# Side-chain replacements in a nanobody designed against a Rhodobacterales arginine transporter

The target was an arginine transporter from Rhodobacterales, possibly a single domain of it, with the sequence: MTRAASGPISRACLSSDRKSRNSQLCGCIQAAADRTLSKSDQNLAASFYGNPQKAQDVRQSNRTGDEIFWQKYKNYSETAEAICQIR

The starting binder was a nanobody (VHH) with the sequence: QVQLVESGGGSVQAGGSLRLSCAASGQTLDSLDVGWFRQAPGKEREGVAALRAIIEFRYYADSVKGRFTVSLDNAKNTVYLQMNSLKPEDTALYYCAARRSVSSLELKEEEVDYWGQGTQVTVSA

Structure prediction before any mutation:
Amino acid sequence: MTRAASGPISRACLSSDRKSRNSQLCGCIQAAADRTLSKSDQNLAASFYGNPQKAQDVRQSNRTGDEIFWQKYKNYSETAEAICQIR
Amino acid sequence: QVQLVESGGGSVQAGGSLRLSCAASGQTLDSLDVGWFRQAPGKEREGVAALRAIIEFRYYADSVKGRFTVSLDNAKNTVYLQMNSLKPEDTALYYCAARRSVSSLELKEEEVDYWGQGTQVTVSA
């Protein structure tokens, strides 16, 4: 049994076809997600990797739950930018 | 200093497709927020599509959703805009844009650090 990275964000990131290996970045953005997103939020965010349309739908939604998620997702993105420099 | 050079513009009939390219030098695009803006004659420049590379977040203007796709080729340090099902209202000068990391997800015009020269897309009825 392969032990997965610590969450759904890192798993989606590691499966990305753009970078066949980038465990340092993928682990870092998972750490940012752990600070900013619940487990269910992380599952939704991970689904965006394969379905950008879903991300767009959430961004444009007027539903309160989606608006709350979107604010947390923006915070996740900001946190990832702050702690996961790629230089 | 980042330099951005667009290519791929041209004329096409409605319903057709074009792929725009934006080659970057000076810095790798995967450390930036990159995207595309367009300006039609007599209108304000508007955001079309963007990619925040670090978390692989993509977003699109409502008018192009489902028709345009933004992507990044790290090996070529090039961002692409694939434009399908083109309409006459997509006629505009298209600009590649990039910004250093900031807190907002959306790439706003006032936050752009680097602009390309623009490439013309014309869609005839």
């Amino acid at each position: 049994m392969t032990r997965a990275a610590s969450g759904p964000i890192s798993r989606a990131c590691l499966s990305s076809d753009r970078k066949s290996r980038n465990s340092q970045l993928c682990g870092c953005i998972q750490a940012a997600a752990d600070r900013t997103l619940s487990k269910s939020d992380q599952n939704l965010a991970a689904s965006f990797y394969g379905n950008p349309q879903k991300a767009q739908d959430v961004r444009q939604s007027n539903r309160t739950g989606d608006e709350i998620f979107w604010q947390k997702y923006k915070n996740y993105s900001e946190t990832a930018e702050a702690i996961c420099q790629i230089r | 200093q980042v330099q951005l050079v667009e290519s791929g513009g041209g004329s096409v009939q409605a319903g057709g497709s074009l792929r725009l390219s934006c080659a970057a030098s000076g810095q790798t695009l995967d450390s930036l927020d990159v995207g595309w803006f367009r300006q039609a004659p007599g209108k304000e420049r508007e955001g079309v599509a963007a990619l925040r590379a670090i978390i692989e977040f993509r977003y699109y203007a409502d008018s192009v959703k489902g028709r345009f796709t933004v992507s990044l080729d790290n090996a070529k340090n090039t961002v692409y805009l694939q434009m399908n099902s083109l309409k006459p209202e997509d006629t505009a000068l298209y600009y590649c844009a990039a910004r250093r990391s900031v807190s907002s997800l959306e790439l706003k015009e006032e936050e752009v650090d680097y602009w390309g020269q623009g490439t013309q897309v014309t869609v005839s009825a």

The site lay mainly on the target's helices, around Tyr49 to Arg59 and Trp70 to Glu81, with neighboring loops at its edges. All structures and binding effects described here were computed, not measured, and may be mistaken. Numbering is sequential along each chain and follows no antibody scheme. Every replacement was made in the binder, and each mutant was compared with the working design, the best obtained up to that point.

## CDR2 and the target helices

The first mutant carried p.Ile55Arg. Binder Ile55 in CDR2 lay against target Tyr73, Tyr76 and Ser77, and its backbone hydrogen-bonded to target Tyr49. The replacement was predicted to destabilize the complex severely. No reliable binding mode emerged, probably because a long, charged side chain suited this largely aromatic surface poorly.

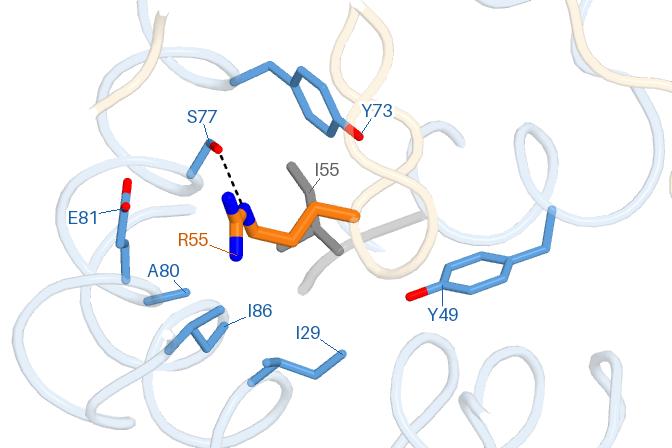
The p.Ile55Arg replacement near target Tyr49, Tyr73 and Ser77, with the old side chain in gray, the new one in orange and target residues in blue. Each close-up shows one of several predicted models, with close polar atoms joined by dashes; some don't hold up in repeat predictions, and the text doesn't count them.

The next mutant combined p.Arg52His and p.Glu106Phe. Binder Arg52 formed a hydrogen bond with target Ser77 and a salt bridge with Glu81, while Glu106 in CDR3 paired with target Arg59. Together the replacements were predicted to impair binding, and the binder's placement became uncertain. Lost charge pairing was a plausible cause, although neither change could be singled out.

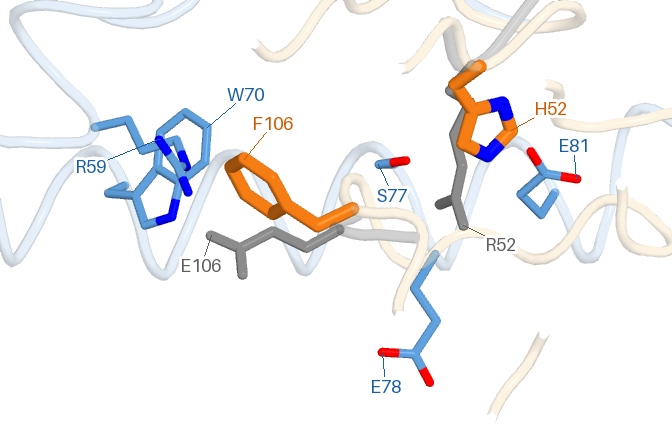
The p.Arg52His and p.Glu106Phe mutant laid onto the earlier pose, with target Arg59, Ser77 and Glu81.

With p.Ile55Val, the side chain resting on target Tyr73 and Tyr76 was shortened by one carbon. This was predicted to destabilize the complex and gave no dependable pose, suggesting that hydrophobic character without sufficient reach was inadequate here.

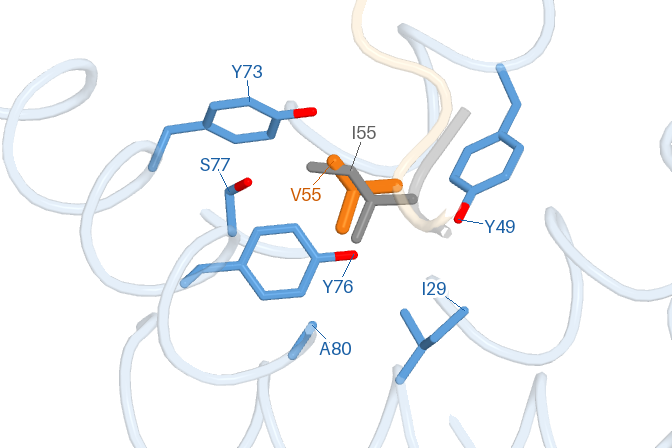
The p.Ile55Val replacement beside target Tyr73, Tyr76 and Ser77.

The replacement p.Phe57Tyr added a hydroxyl to the CDR2 ring that lay against target Ala55, Trp70 and Tyr73. It was predicted to improve binding, and the mutant became the working design. The ring kept its partners. Binder Ile54 gained contact with target Ala80, and binder Arg58 bonded to the backbone of target Tyr49, while binder Glu56 lost its bond to target Ser16. The hydroxyl had no evident partner, so the benefit may have come from a subtle reseating of the loop.

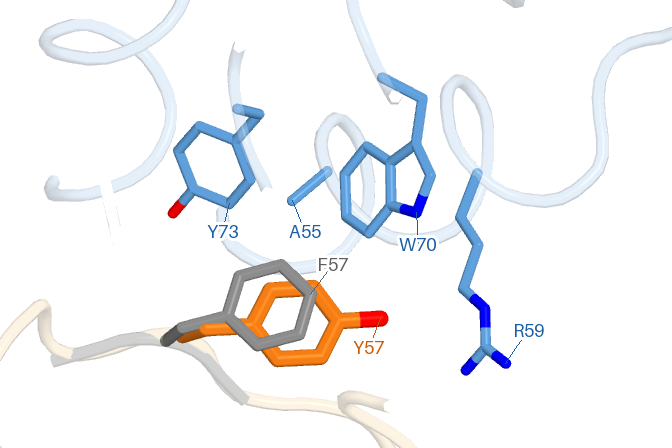
The p.Phe57Tyr replacement among target Ala55, Arg59, Trp70 and Tyr73.

That same ring, still against target Ala55, Trp70 and Tyr73, was exchanged in p.Tyr57Val. A large destabilization was predicted, with no credible arrangement of the complex. Valine presumably could not cover the surface that an aromatic ring had spanned.

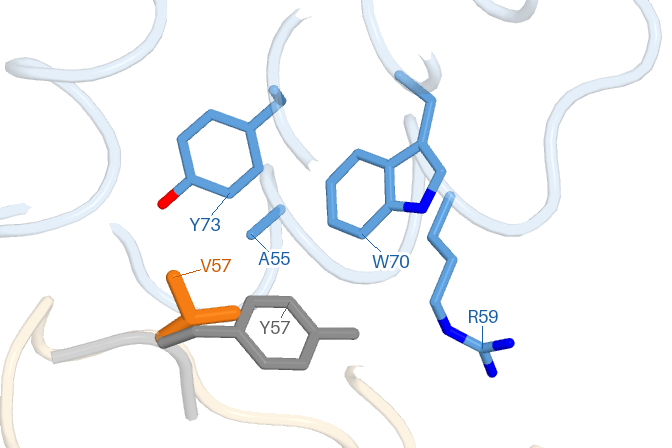
The p.Tyr57Val replacement facing target Ala55, Trp70 and Tyr73.

The replacement p.Ile55Val recurred in the Tyr57 background, where the isoleucine still touched target Tyr73, Tyr76 and Ser77. It was again predicted to impair binding. Valine retained target Tyr76 and Ser77 but no longer reached Tyr73, and binder Arg58 lost its backbone partner. This supported the inference that isoleucine's extra carbon filled useful space.

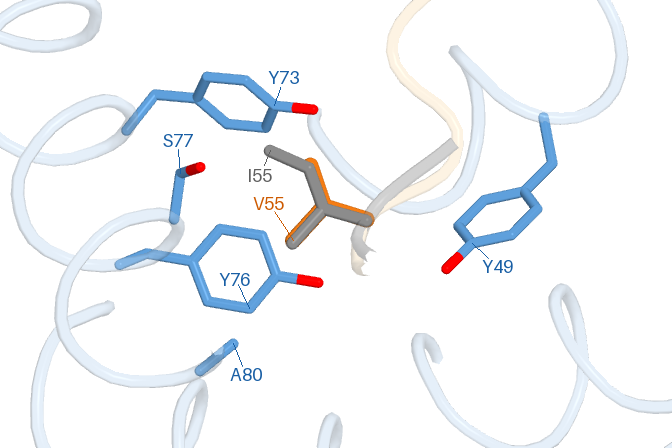
The p.Ile55Val replacement with target Tyr49, Tyr73, Tyr76 and Ser77.

## The CDR1 edge and the neighboring loops

One mutant joined p.Asp30Phe to p.Ser103Lys. Binder Asp30 in CDR1 formed a salt bridge with target Arg18 and touched Ile86, while Ser103 in CDR3 hydrogen-bonded to target Glu78. The pair was predicted to impair binding greatly, and the binder could not be placed with confidence. Both new side chains were larger, so crowding at either position may have been responsible.

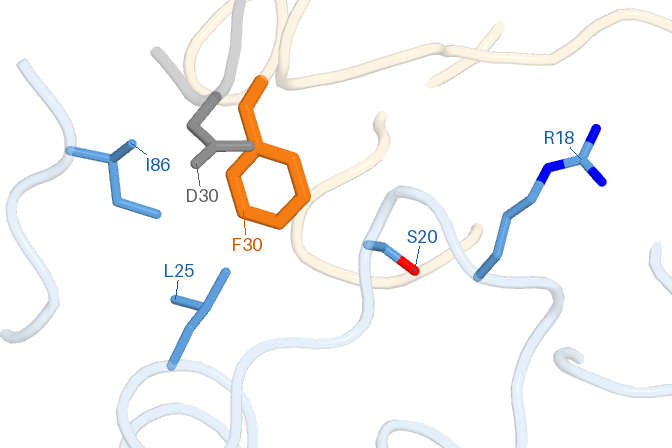
The p.Asp30Phe replacement near target Arg18, Leu25 and Ile86.

Both p.Ile54Glu and p.Tyr57Ile fell in CDR2. Binder Ile54 rested on target Ala80, Glu81 and Ile86, and Tyr57 on target Ala55, Trp70 and Tyr73. This combination was predicted to destabilize the complex strongly, leaving no trustworthy pose. A carboxylate beside target Glu81 and the loss of the ring were both plausible liabilities.

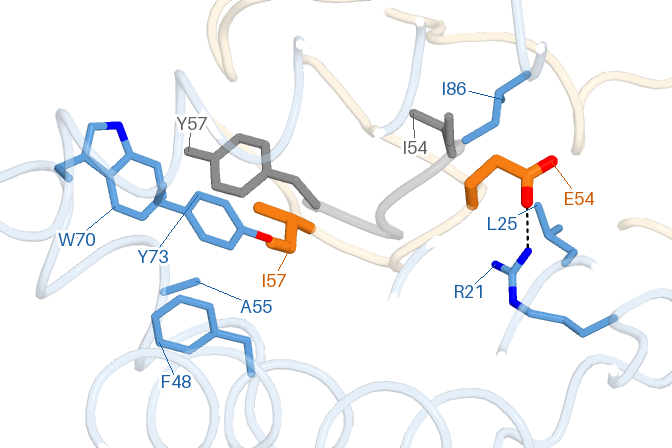
The p.Ile54Glu and p.Tyr57Ile replacements with target Leu25, Trp70, Tyr73 and Ile86.

On its own, p.Asp30Lys reversed the charge that had paired with target Arg18, beside Ile86. The prediction was for impaired binding. Lysine kept the contact with target Ile86, but the salt bridge disappeared, as did a bond from binder Asn74 to target Arg18. A positive charge near that arginine was probably unfavorable.

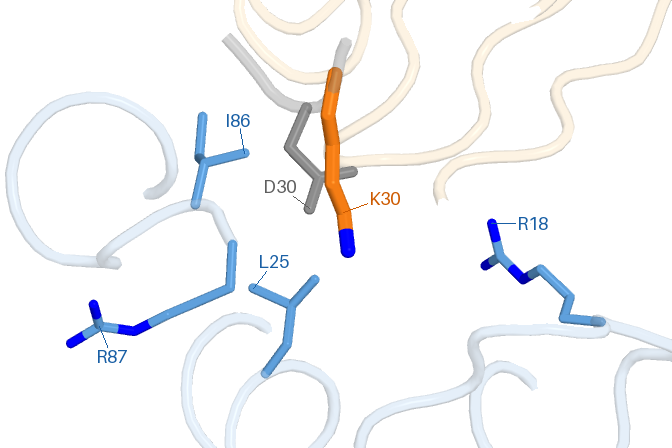
The p.Asp30Lys replacement near target Arg18, Ile86 and Arg87.

In p.Glu106Gly, the CDR3 side chain that paired with target Arg59 was removed. The complex was predicted to be destabilized. Glycine only grazed the arginine, and although binder Glu56 regained target Ser16, binder Asn74 lost target Arg18. The salt bridge thus appeared useful, though added backbone flexibility may also have contributed.

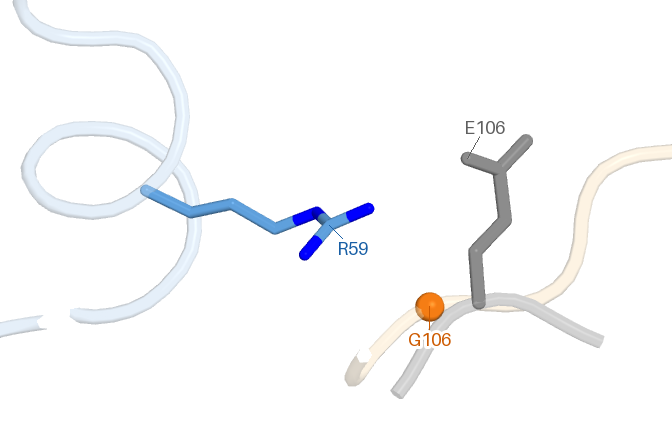
The p.Glu106Gly replacement opposite target Arg59.

Another mutant carried p.Asp30Trp and p.Ile54Leu, whose original residues shared target Ile86 and also contacted target Arg18 and the Ala80–Glu81 patch, respectively. Predicted binding was severely impaired, and no convincing pose was found. Tryptophan's bulk or leucine's different branching could have disturbed this corner of the interface.

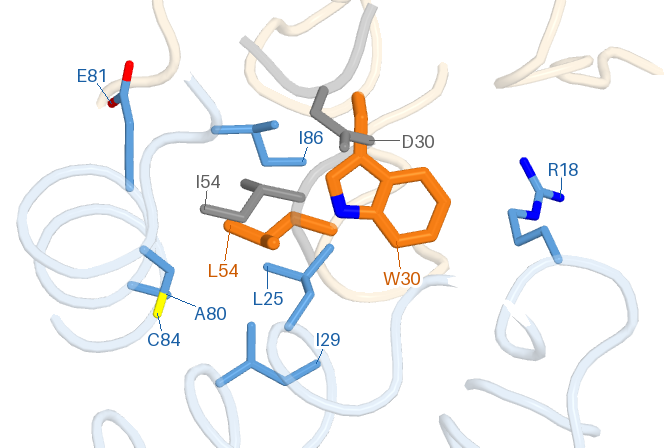
The p.Asp30Trp and p.Ile54Leu replacements among target Arg18, Ala80, Glu81 and Ile86.

The replacements p.Ser31Glu and p.Arg58Phe were made together. Binder Ser31 only brushed target Ile86 and Arg87, whereas Arg58 lay on target Pro52 and bonded to the backbone of Tyr49. The mutant was predicted to destabilize the complex. The binder shifted: Phe58 met target Pro52, Ala55 and Tyr73, CDR1 gained contacts with target Lys19, and Glu31 remained marginal. Binder Ile55 lost target Tyr73 and Tyr76, so the new contacts seemingly came at the expense of central packing.

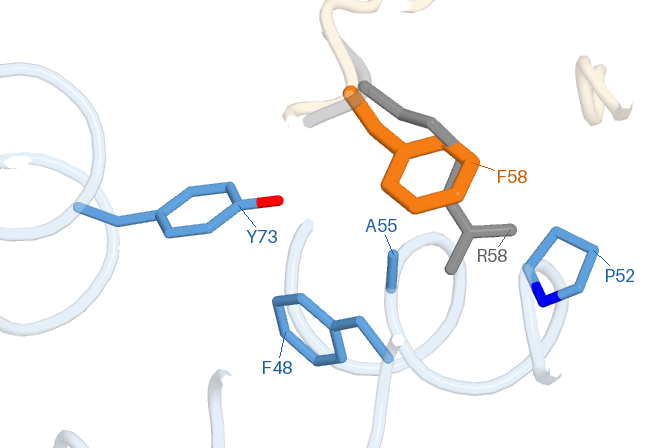
The p.Arg58Phe replacement near target Phe48, Pro52, Ala55 and Tyr73, with the old binder laid onto the new pose.

Adjacent CDR1 positions changed in p.Asp30Ala and p.Ser31Asn. The aspartate had paired with target Arg18 and touched Ile86, and the serine had made only glancing contacts. This mutant was predicted to stabilize the complex substantially and became the working design. Ala30 stayed against target Ile86, while Asn31 packed against target Gln85 and Ile86, hydrogen-bonding to the former and to the backbone of the latter. Binder Ile54 exchanged target Ile86 for Cys84, and binder Arg52 regained its salt bridge with target Glu81. The closer fit to this loop apparently outweighed the lost contacts with target Arg18, although neither replacement was tested alone.

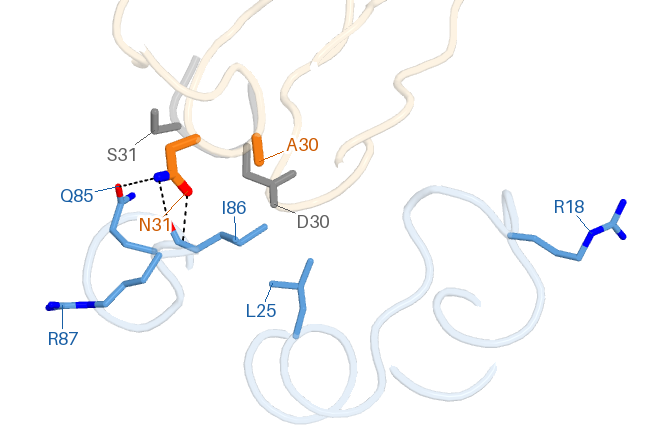
The p.Asp30Ala and p.Ser31Asn replacements beside target Arg18, Gln85 and Ile86.

## Polar contacts and the patch around target Glu81

The replacement p.Glu56Ser shortened a CDR2 residue that now hydrogen-bonded to target Ser16 and Ser20 and lay against Tyr49. It was predicted to impair binding. Serine kept the tyrosine contact but appeared too short to reach the target serines, and binder Asn31 also lost its bond to target Gln85.

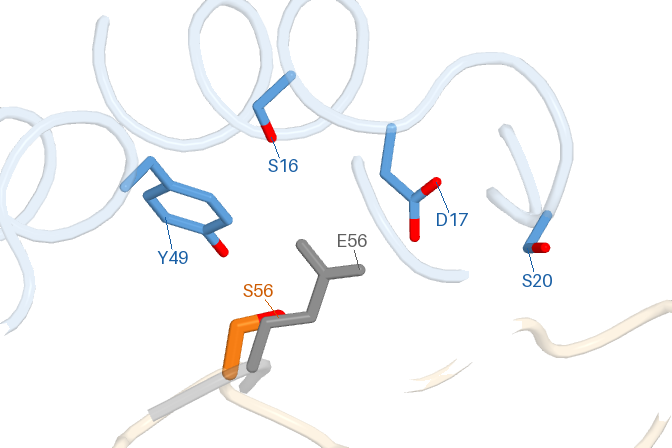
The p.Glu56Ser replacement near target Ser16, Ser20 and Tyr49.

Binder Val112 in CDR3, changed in p.Val112Tyr, had no persistent contact with the target. Destabilization of the complex was predicted. Tyrosine made no lasting contact either, and small shifts elsewhere, including binder Tyr57 leaving target Ala55, did not clearly explain the result.

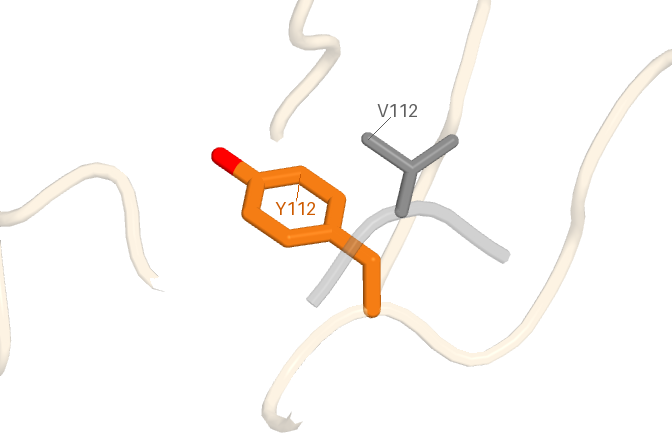
The p.Val112Tyr replacement, with no target residue close enough to be drawn.

With p.Ser101His, a ring replaced the CDR3 hydroxyl that bonded to target Glu81. Binding was predicted to suffer. Histidine still touched the glutamate but made no hydrogen bond, and binder Ile54 lost target Ala80. The small donor probably fitted this position better.

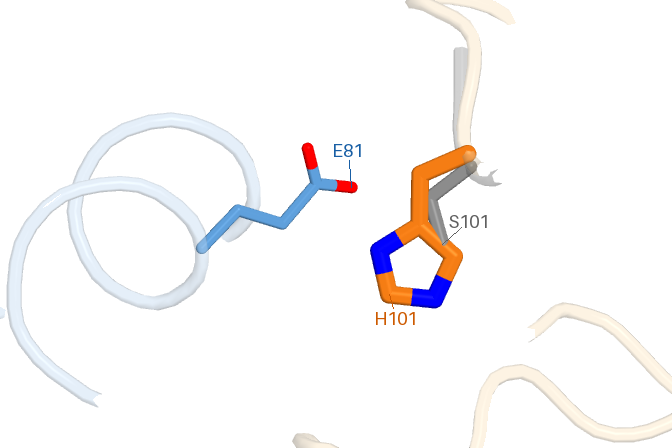
The p.Ser101His replacement beside target Glu81.

The pair p.Thr28Ala and p.Ile54Leu altered a CDR1 residue that scarcely met target Ile86 and the CDR2 residue lying on target Ala80, Glu81 and Cys84. It was predicted to destabilize the complex markedly. Ala28 had no stable contact, while Leu54 kept the old partners and added target Leu25 and Ile29. However, binder Asn31 lost its packing on target Gln85 and Ile86 and its bond to Gln85. Leucine may have displaced CDR1, though a role for Ala28 could not be excluded.

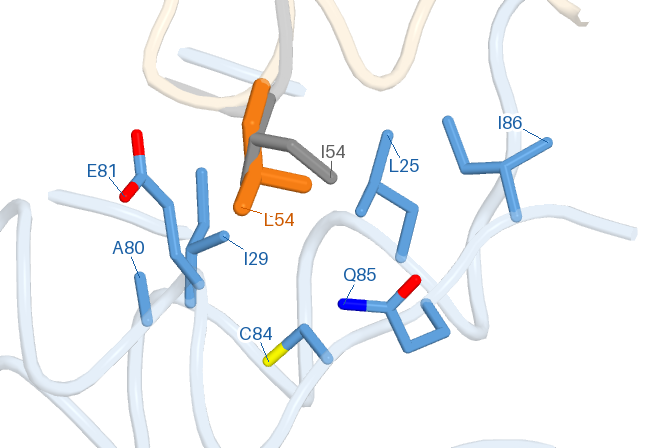
The p.Ile54Leu replacement among target Leu25, Ile29, Ala80, Glu81 and Cys84.

In the mutant bearing p.Glu56Gly and p.Tyr57Leu, the original residues had engaged target Ser16, Ser20 and Tyr49, and target Ala55, Trp70 and Tyr73, respectively. The combination was predicted to impair binding. Gly56 made only faint contacts, and Leu57 touched target Phe48 and Tyr73 but not Ala55 or Trp70. New bonds from the CDR2 backbone to target Arg21 apparently did not compensate.

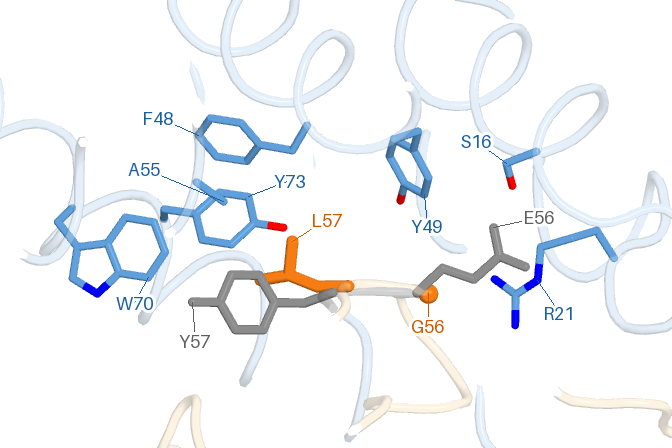
The p.Glu56Gly and p.Tyr57Leu replacements with target Ser16, Arg21, Phe48, Trp70 and Tyr73.

The replacement p.Arg52Asn put a short, neutral amide in place of the arginine bonded to target Ser77 and Glu81. It was predicted to destabilize the complex. Asparagine hardly reached either partner, and CDR1 lost contacts with target Gln85 and Ile86, despite new polar contacts from binder framework residues Asp62 and Lys65. Arginine's length and charge probably helped anchor this side of the interface.

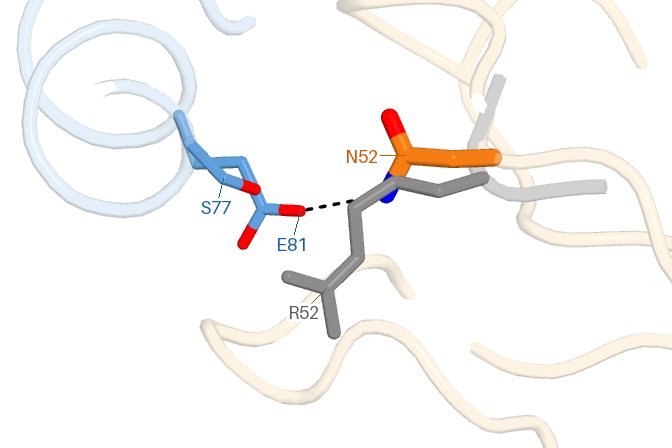
The p.Arg52Asn replacement opposite target Ser77 and Glu81.

## The final complex

The best design carried p.Asp30Ala, p.Ser31Asn and p.Phe57Tyr. It was predicted to bind much better than the starting nanobody, although its modelled interface was only moderately confident. Its sequence was: QVQLVESGGGSVQAGGSLRLSCAASGQTLANLDVGWFRQAPGKEREGVAALRAIIEYRYYADSVKGRFTVSLDNAKNTVYLQMNSLKPEDTALYYCAARRSVSSLELKEEEVDYWGQGTQVTVSA

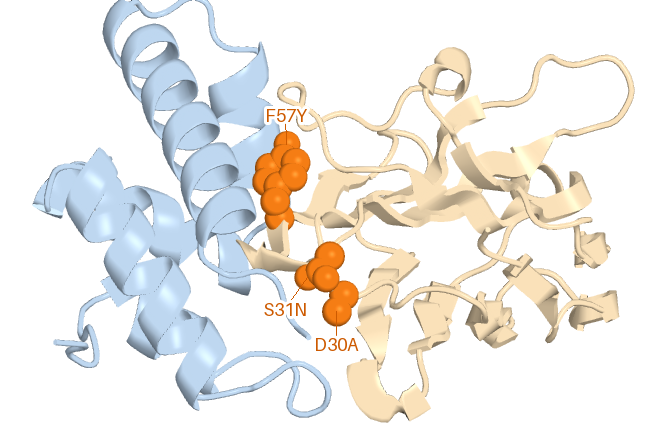
The final complex, with the target in pale blue, the binder in pale orange and the side chains that differ from the start as orange spheres.

## What the target wanted from a binder

The predictions favored a hydrophobic CDR2 core of specific shape. Binder position 55 suited isoleucine against target Tyr73 and Tyr76, and position 57 an aromatic ring, preferably tyrosine, against target Ala55, Trp70 and Tyr73. Isoleucine also seemed preferable at binder position 54, although its alternatives appeared only in double mutants.

Around this core, the predictions favored polar side chains of matching reach: binder Arg52 and Ser101 for target Glu81, binder Glu106 for target Arg59, and binder Glu56 for target Ser16 and Ser20. At the target's Gln85–Ile86 loop, they favored the small Ala30 together with the hydrogen-bonding Asn31.

They argued against shortening or charging binder position 55, removing the ring at 57, truncating the charged side chains at 52, 56 and 106, and placing lysine or, less certainly, a bulky aromatic at 30. Additional contacts were not favored when they came with the loss of the CDR2 packing or of CDR1's hold on the target loop.